# Designing a minibinder against a GW dipeptide domain

A tryptophan on a β-strand offers its broad aromatic ring at this site, with aliphatic side chains, lysines and a glutamate nearby. The target is a GW dipeptide domain-containing protein from Latilactobacillus sakei, possibly just one domain of it, and the binder has 75 residues. All structures and effects here come from computation, not from experiment.

Target sequence: MNETVTQRQNVSLKGHVNGGQSMYWLESKGLVNSGSMTIQLSNKKVTVTQWIKTSLNKEYYLATVDGKAIAWVPKDSFEKNELVVTQKDINLSGTITNGKATYWLTNVGMVSAH

Starting binder: MSKEKEKELDRAFKYFEEELKKRGLADKITPEVKKEGRKIAREYAEKNNVKTFDQDYLYLLLLAQFHEMLEERKQ

Predicted starting complex, target first:
């Protein structure tokens, strides 16, 4: 059974996908499993250009890389780029997690730590 | 385009065709699919050094184009 689109909006988000979930194509009959997994795109900087909500009340983002639409990914597979917030503004000294890499907040920006 | 890049594009395209064959989609790899796939792969190669070639990503590019072409034919 294919999920169908009930809402669709243009958006502009930047980040990357974490692994472990299927990616999809959108056809006239609804979402179709592409046979590919988010891990295959997890090392790329992704720009999200569209958002949809489906008949199962699930949300997906259209992942693009270098201006090319690649696939729809579950919203919860997408990690937005973390904004660098000065420590004086938020008083945090924590670990930032995503599905594949641990990030550290620094005064010079986000860095990847494995 | 350099010989190194051509070799990497051929490898990517061979992998793409093998994966579609495993899915029972070999008969959908028409001459038009091959032509457009080569065009996309060359555009990628023009924008990237061989050291930055990402074979998984090239595969996803080819697969996305393949799907777009299949959807166009349903109309």
């Amino acid at each position: 059974m294919n999920e169908t689109v009930t809402q669709r909006q243009n958006v502009s988000l930047k980040g990357h996908v974490n692994g472990g979930q299927s990616m999809y194509w959108l056809e006239s009959k609804g979402l179709v499993n592409s046979g590919s997994m988010t891990i295959q795109l997890s090392n790329k900087k992704v720009t999200v250009t569209q958002w949809i909500k489906t008949s199962l009340n699930k949300e997906y983002y259209l992942a693009t890389v270098d201006g090319k639409a690649i696939a729809w990914v579950p919203k919860d597979s997408f990690e937005k780029n973390e904004l660098v917030v000065t420590q004086k503004d938020i008083n945090l000294s924590g670990t930032i997690t995503n599905g594949k890499a641990t990030y550290w907040l620094t005064n010079v920006g986000m860095v990847s730590a494995h | 385009m350099s010989k190194e890049k051509e070799k990497e594009l051929d490898r990517a395209f061979k992998y793409f065709e093998e994966e579609l064959k495993k899915r029972g989609l070999a008969d959908k790899i028409t001459p038009e699919v091959k032509k457009e796939g080569r065009k996309i792969a060359r555009e990628y190669a023009e924008k990237n050094n061989v050291k930055t070639f990402d074979q998984d990503y090239l595969y996803l590019l080819l697969l996305a184009q393949f799907h777009e072409m299949l959807e166009e034919r349903k109309q």

The binder's third helix supplies most of the starting contacts. Each variant is compared with the parent, the best design up to that point.

## Leu63Phe + Lys74His

What is the predicted binding outcome of Leu63Phe + Lys74His?

Result: A reduction. In the parent's third helix, Leu63 rests against the target's Trp25, and Lys74 lies near the like charge of the target's Lys29. The variant cannot be placed reliably. A rigid phenyl ring may fit poorly beside the tryptophan, but either edit could be responsible.

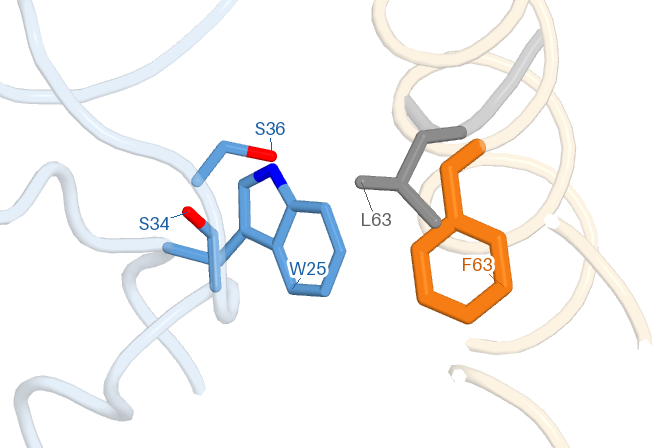
Leu63Phe, with the old side chain in gray, the new one in orange, and the target's Trp25, Ser34 and Ser36 in blue. The close-ups each come from a single predicted structure, whose polar contacts are dashed; the text follows the consensus of the predictions, so the two can differ.

## Ala64Val + Glu71Gln

Is Ala64Val + Glu71Gln predicted to bind more strongly or more weakly than the parent?

Result: More strongly, and it becomes the parent. In helix 3, Ala64 touches the target's Ile70, while the larger Val64 reaches Trp25 as well. Glu71 sits close to the target's negative Glu27, whereas neutral Gln71 hydrogen-bonds to it. Fuller packing and relief of repulsion plausibly both help.

Elsewhere, the binder's Glu68 gains a salt bridge to the target's Lys68. Binder Tyr57 loses its contact with Ile70 and its hydrogen bond to the Val65 backbone, and binder Leu60 leaves Gln40.

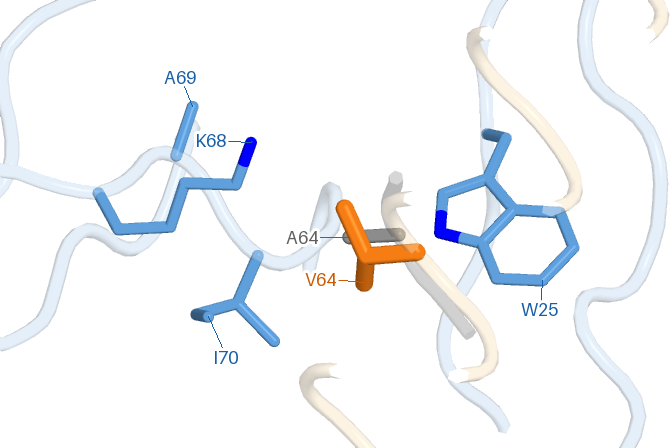
Ala64Val beside the target's Trp25, Lys68, Ala69 and Ile70.

## His67Arg + Lys74Arg

Does His67Arg + Lys74Arg make the modelled binder stickier?

Result: No, far less sticky. The parent's His67, in helix 3, lies against the target's Trp25 and hydrogen-bonds to Glu27, while Lys74 only grazes the target's Ser28. No dependable complex emerges. Arginine could pair with a glutamate, but may be too long to do both of the compact ring's jobs.

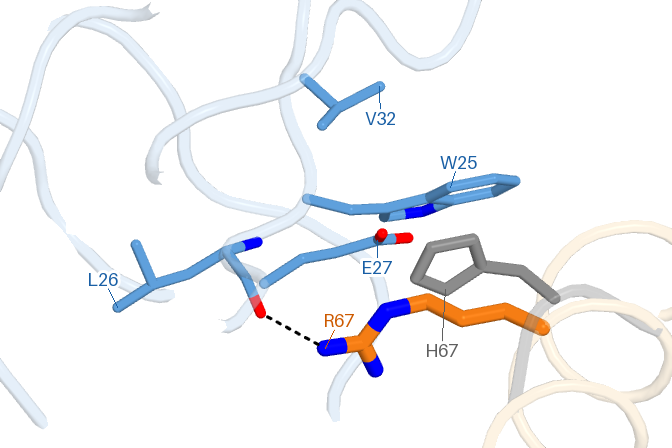
His67Arg with the target's Trp25, Leu26, Glu27 and Val32.

## Tyr57Val + Lys74Leu

Does Tyr57Val + Lys74Leu tend to improve or spoil predicted binding?

Result: It spoils it badly. Tyr57, early in helix 3, lies across the target's Leu41, Lys44 and Val65. The variant's position on the target is uncertain. Valine probably cannot span that patch, which seems more important than replacing the peripheral Lys74.

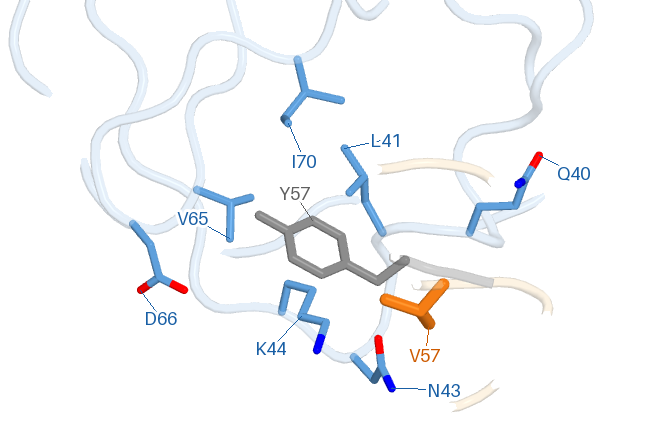
Tyr57Val laid onto the parent's pose, near the target's Leu41, Lys44, Val65 and Ile70.

## Arg11Lys + Thr52Ser

In which direction does Arg11Lys + Thr52Ser move computed binding?

Result: Upward, and both edits are carried forward. Neither position 11 in helix 1 nor position 52 in a loop steadily touches the target, before or after, so their own contacts do not explain the gain.

Elsewhere, binder Met1 forms a backbone-to-backbone hydrogen bond with the target's Asp66, binder Ile29 meets Trp25, and binder Lys34 bonds to the backbone of the target's Ser34. Binder Asp54 loses its hydrogen bond to Asn43.

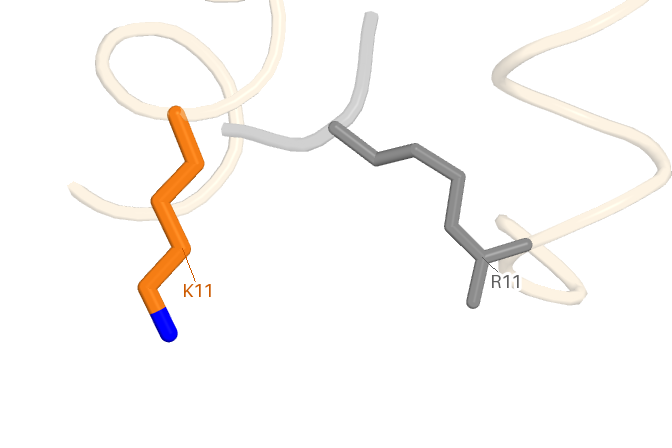
Arg11Lys, with the old binder laid onto the new pose and no target residue close enough to draw.

## Met1Val + Ile29Leu

True or false: Met1Val + Ile29Leu and the parent are predicted to bind about equally?

Result: False; the variant does far worse. Both binder residues lie in loops, Met1 bonding to the target's Asp66 and Ile29 touching Trp25. Neither replacement keeps a steady contact, the binder shifts, and its Lys34 lets go of Ser34. Valine could make the same backbone bond, so side-chain shape may help position these loops.

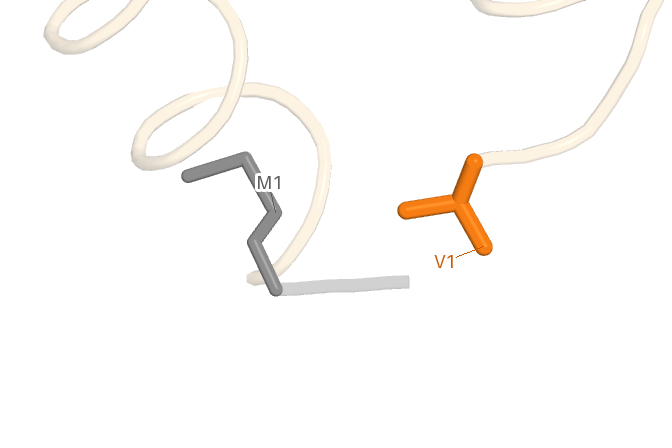
Met1Val, with the old binder laid onto the new pose and no target residue within drawing range.

## Tyr57Lys + Gln71Lys

What happens to predicted binding with Tyr57Lys + Gln71Lys?

Result: A large reduction. The parent's Tyr57 covers the target's Leu41, Lys44 and Val65, and Gln71 bonds to Glu27. The variant has no trustworthy placement. Lys71 might suit the glutamate, but Lys57 would put a positive charge beside Lys44 and the nonpolar patch, making it the likelier problem.

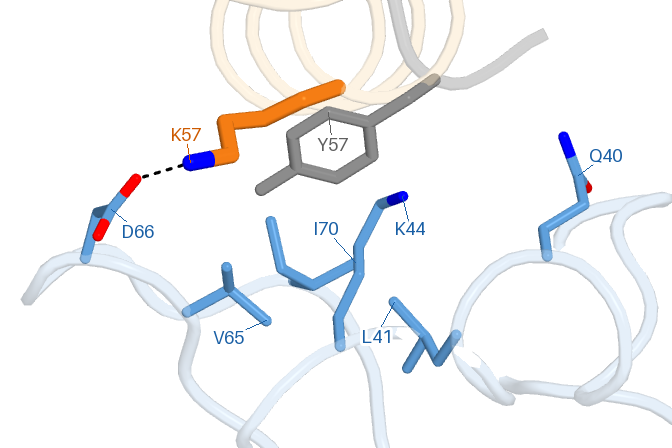
Tyr57Lys among the target's Leu41, Lys44, Val65, Asp66 and Ile70.

## Leu61Lys + Val64Gln

Which better describes Leu61Lys + Val64Gln in the model: a stronger binder than the parent, or a weaker one?

Result: A much weaker one. In the parent's third helix, Leu61 leans on the target's Lys68, and Val64 touches Trp25 and Ile70. How the variant docks is unresolved. Lysine would bring like charges together and glutamine would put an amide against nonpolar groups, so both may cost something.

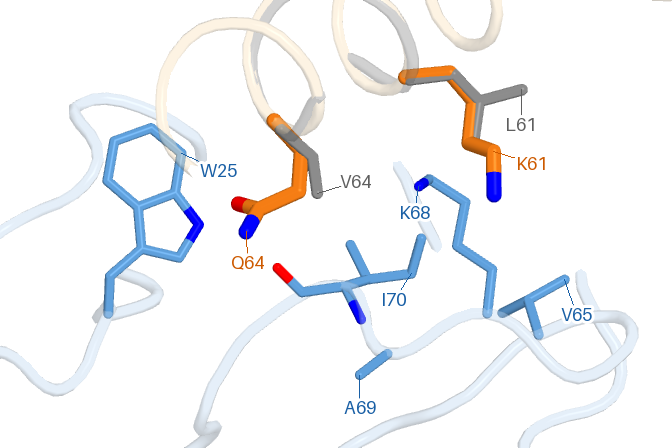
Leu61Lys + Val64Gln laid onto the parent's pose, facing the target's Trp25, Lys68 and Ile70.

## His67Lys + Gln71Glu

Is His67Lys + Gln71Glu expected to be stickier than the parent?

Result: No, much less sticky. The parent's His67 and Gln71 both hydrogen-bond to the target's Glu27, and His67 also touches Trp25. The model settles on no convincing arrangement. Lysine lacks a flat face for the tryptophan, and Glu71 presumably restores the repulsion with Glu27.

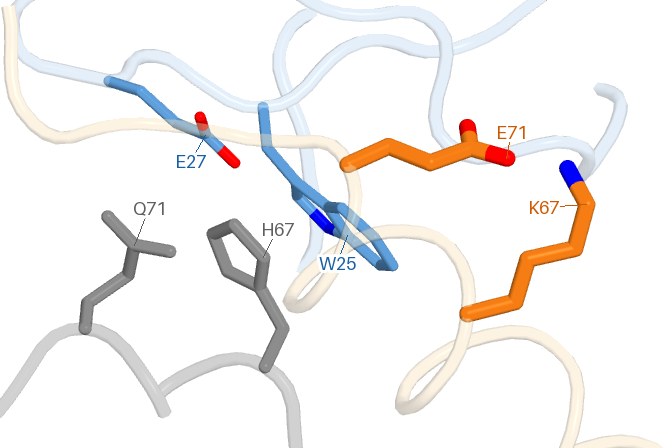
His67Lys + Gln71Glu laid onto the parent's pose, with the target's Trp25 and Glu27.

## Asp54Tyr + Glu68Gln

Does Asp54Tyr + Glu68Gln help or harm modelled binding?

Result: It harms it. The binder's Asp54, in a loop, and Glu68, in helix 3, form salt bridges with the target's Lys44 and Lys68 respectively. Neither neutral replacement holds a steady contact. Binder Asp56 gains a backbone hydrogen bond to Gln40, while Leu60 loses Leu41. The missing charge pairs probably explain the decline, though their shares are unknown.

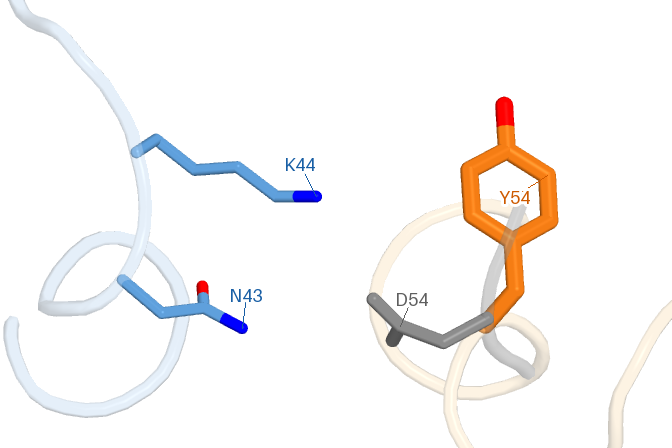
Asp54Tyr next to the target's Asn43 and Lys44.

## Lys34Thr + Leu60Glu

Which way does predicted binding go with Lys34Thr + Leu60Glu?

Result: Steeply downward. The parent's Lys34, in helix 2, bonds to the backbone of the target's Ser34, and Leu60, in helix 3, nestles against Met23, Leu41 and Ile70. No reliable binding mode is found. Threonine may be too short for that bond, and burying a glutamate among those nonpolar residues is probably costly.

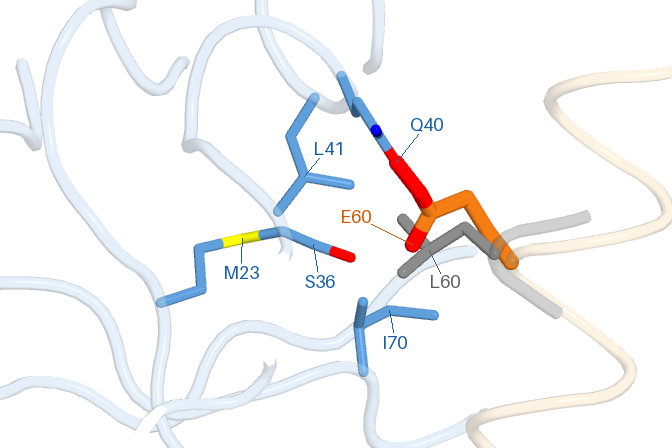
Leu60Glu among the target's Met23, Gln40, Leu41 and Ile70.

## Asp56Gln + Gln71Glu

True or false: Asp56Gln + Gln71Glu leaves computed binding about the same?

Result: False; it is far worse. In the parent, Asp56 of helix 3 just brushes the target's Gln40, and Gln71 bonds to Glu27. The variant's placement is unreliable. Renewed repulsion from Glu27 is plausible, but the starting design docks with Glu71, so that charge may not be the whole explanation.

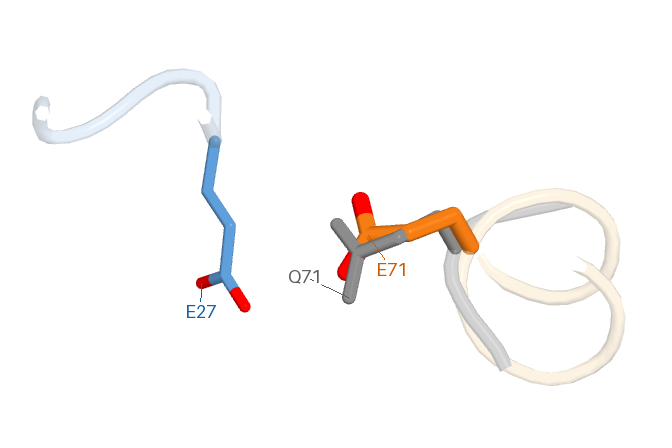
Gln71Glu laid onto the parent's pose, beside the target's Glu27.

## Asp54His + Leu60Asn

What binding outcome is computed for Asp54His + Leu60Asn?

Result: A large reduction. The parent's Asp54 pairs with the target's Lys44, and Leu60 contacts Met23, Leu41 and Ile70. The variant yields no credible docking. Histidine removes the acid, and asparagine, though close to leucine in size, is polar. Together with the Leu60Glu variant, this suggests that position 60 needs to be nonpolar.

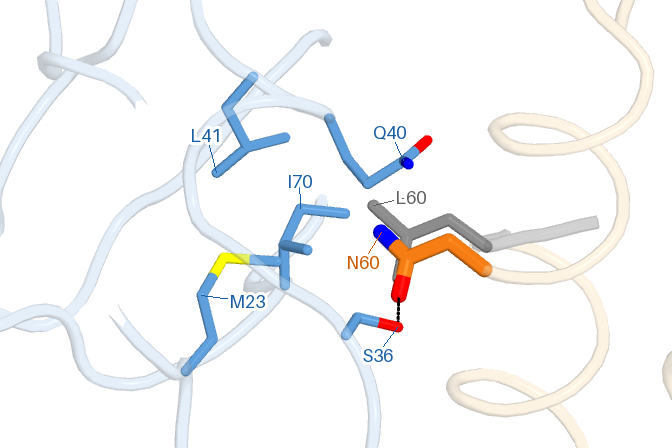
Leu60Asn surrounded by the target's Met23, Gln40, Leu41 and Ile70.

## Tyr57His + Val64Ala

Is Tyr57His + Val64Ala modelled as a stronger or a weaker binder than the parent?

Result: A far weaker one. The parent's Tyr57 meets the target's Leu41, Lys44 and Val65, and Val64 meets Trp25 and Ile70. Where the variant sits remains unclear. Histidine keeps a ring, but a smaller and more polar one, and alanine gives up bulk, so both patches probably lose nonpolar cover.

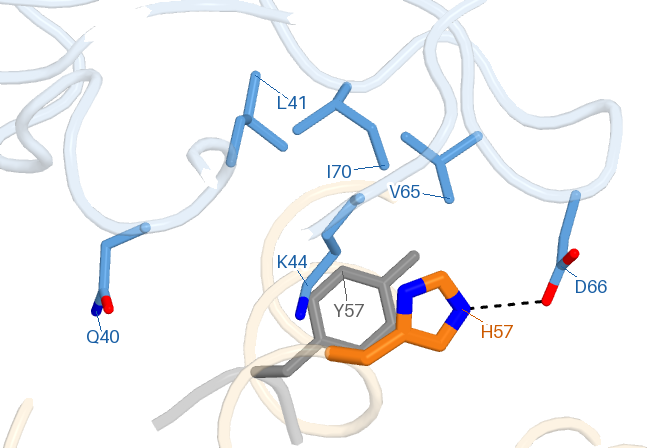
Tyr57His near the target's Leu41, Lys44, Val65 and Ile70.

## Tyr57Phe + Leu63Met

Does Tyr57Phe + Leu63Met make the binder stickier in the prediction?

Result: Yes, stickier, and it becomes the parent. Binder Phe57 keeps the tyrosine's contacts with the target's Lys44 and Val65, and trades Leu41 for Ile70. Met63 lies against Trp25, as leucine does. A large nonpolar ring at 57 seems sufficient without the hydroxyl, and flexible methionine may adapt to the tryptophan, but neither edit is tested alone.

The binder's Lys5 also gains a salt bridge to the target's Asp66, while its Lys34 loses Ser34 and its Leu60 loses Leu41.

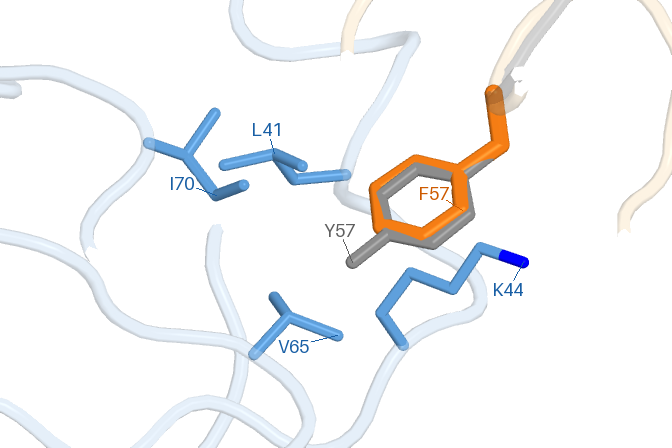
Tyr57Phe, with the old binder laid onto the new pose, beside the target's Leu41, Lys44, Val65 and Ile70.

## Ala41Val + Val64Ala

Does Ala41Val + Val64Ala tend to improve or spoil expected binding?

Result: It spoils it severely. Binder position 41, in helix 2, has no steady target contact with either residue. Unlike Val64, Ala64 touches the target's Ile70 but not Trp25. The binder moves, and its Met1 and Lys5 lose Asp66. New contacts from binder Asp54 to Asn43 and Lys44, and from Leu60 to Gln40, apparently do not compensate.

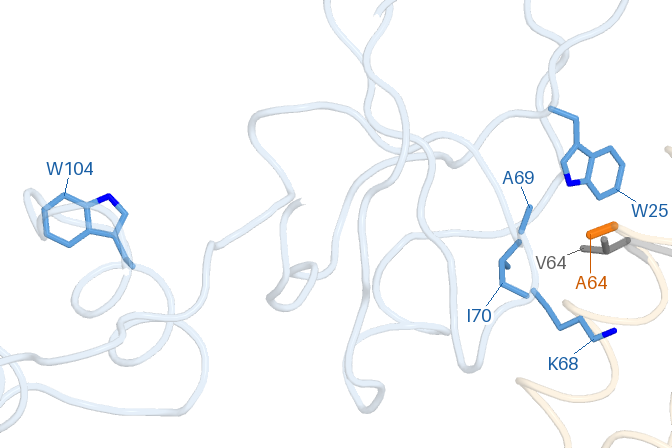
Val64Ala with the target's Trp25, Lys68, Ile70 and Trp104.

## Tyr15Glu + Val64Ala

In which direction does predicted binding change with Tyr15Glu + Val64Ala?

Result: Sharply downward. Binder position 15, in helix 1, stays off the interface. Here Ala64 touches both of valine's target partners, Trp25 and Ile70, yet the binder again shifts. Its Met1 and Lys5 lose Asp66, while Leu60 regains Leu41. Valine's bulk may set how the helix sits, although a charge at 15 could also disturb the binder's fold.

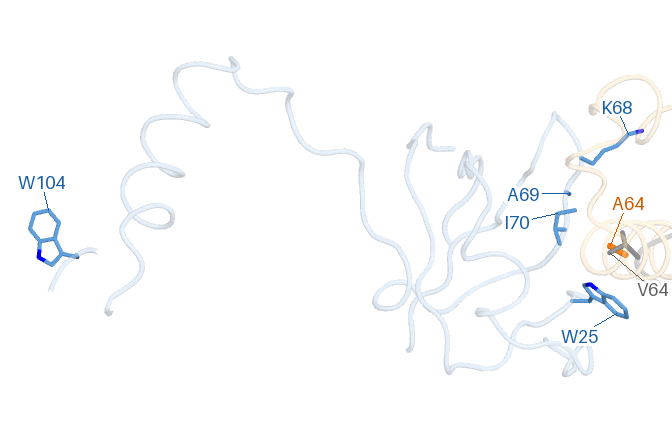
Val64Ala facing the target's Trp25, Lys68, Ala69 and Ile70.

## What this target wants from a binder

The best design carries Arg11Lys + Thr52Ser + Tyr57Phe + Leu63Met + Ala64Val + Glu71Gln. It is predicted to bind far better than the starting design, and its interface is modelled with confidence.

Final binder: MSKEKEKELDKAFKYFEEELKKRGLADKITPEVKKEGRKIAREYAEKNNVKSFDQDFLYLLLMVQFHEMLQERKQ

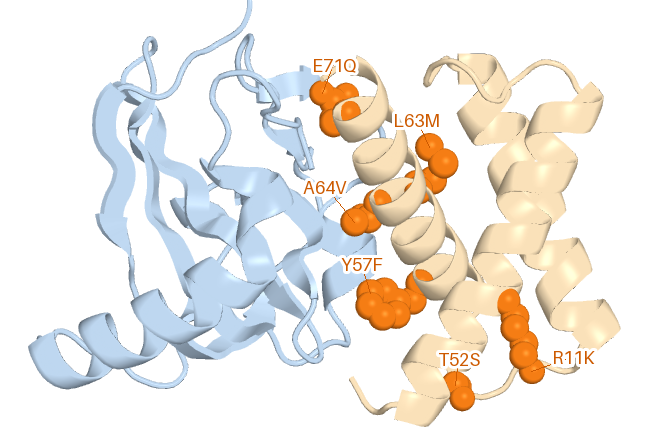
The final complex, with the target in pale blue, the binder in pale orange, and side chains that differ from the start as orange spheres.

The predictions favor a nonpolar face on binder helix 3, laid over the target's Trp25, Val65 and Ile70. That means a large hydrophobic ring at 57, leucines at 60 and 61, a flexible nonpolar side chain at 63, and valine at 64. The binder's Ile29 adds cover on Trp25.

Around this core, they favor matched polar partners. Binder His67 and neutral Gln71 bond to the target's Glu27, and binder Asp54 and Glu68 pair with the target's Lys44 and Lys68. The binder's Met1 and Lys5 hold Asp66.

Because every variant combines edits, each preference is an inference. The predictions disfavor small or strongly polar residues at 57, polar ones at 60, 61 or 64, and alanine at 64. They also argue against long basic side chains at 67, an acid at 71, and removing the acids that face the target's lysines.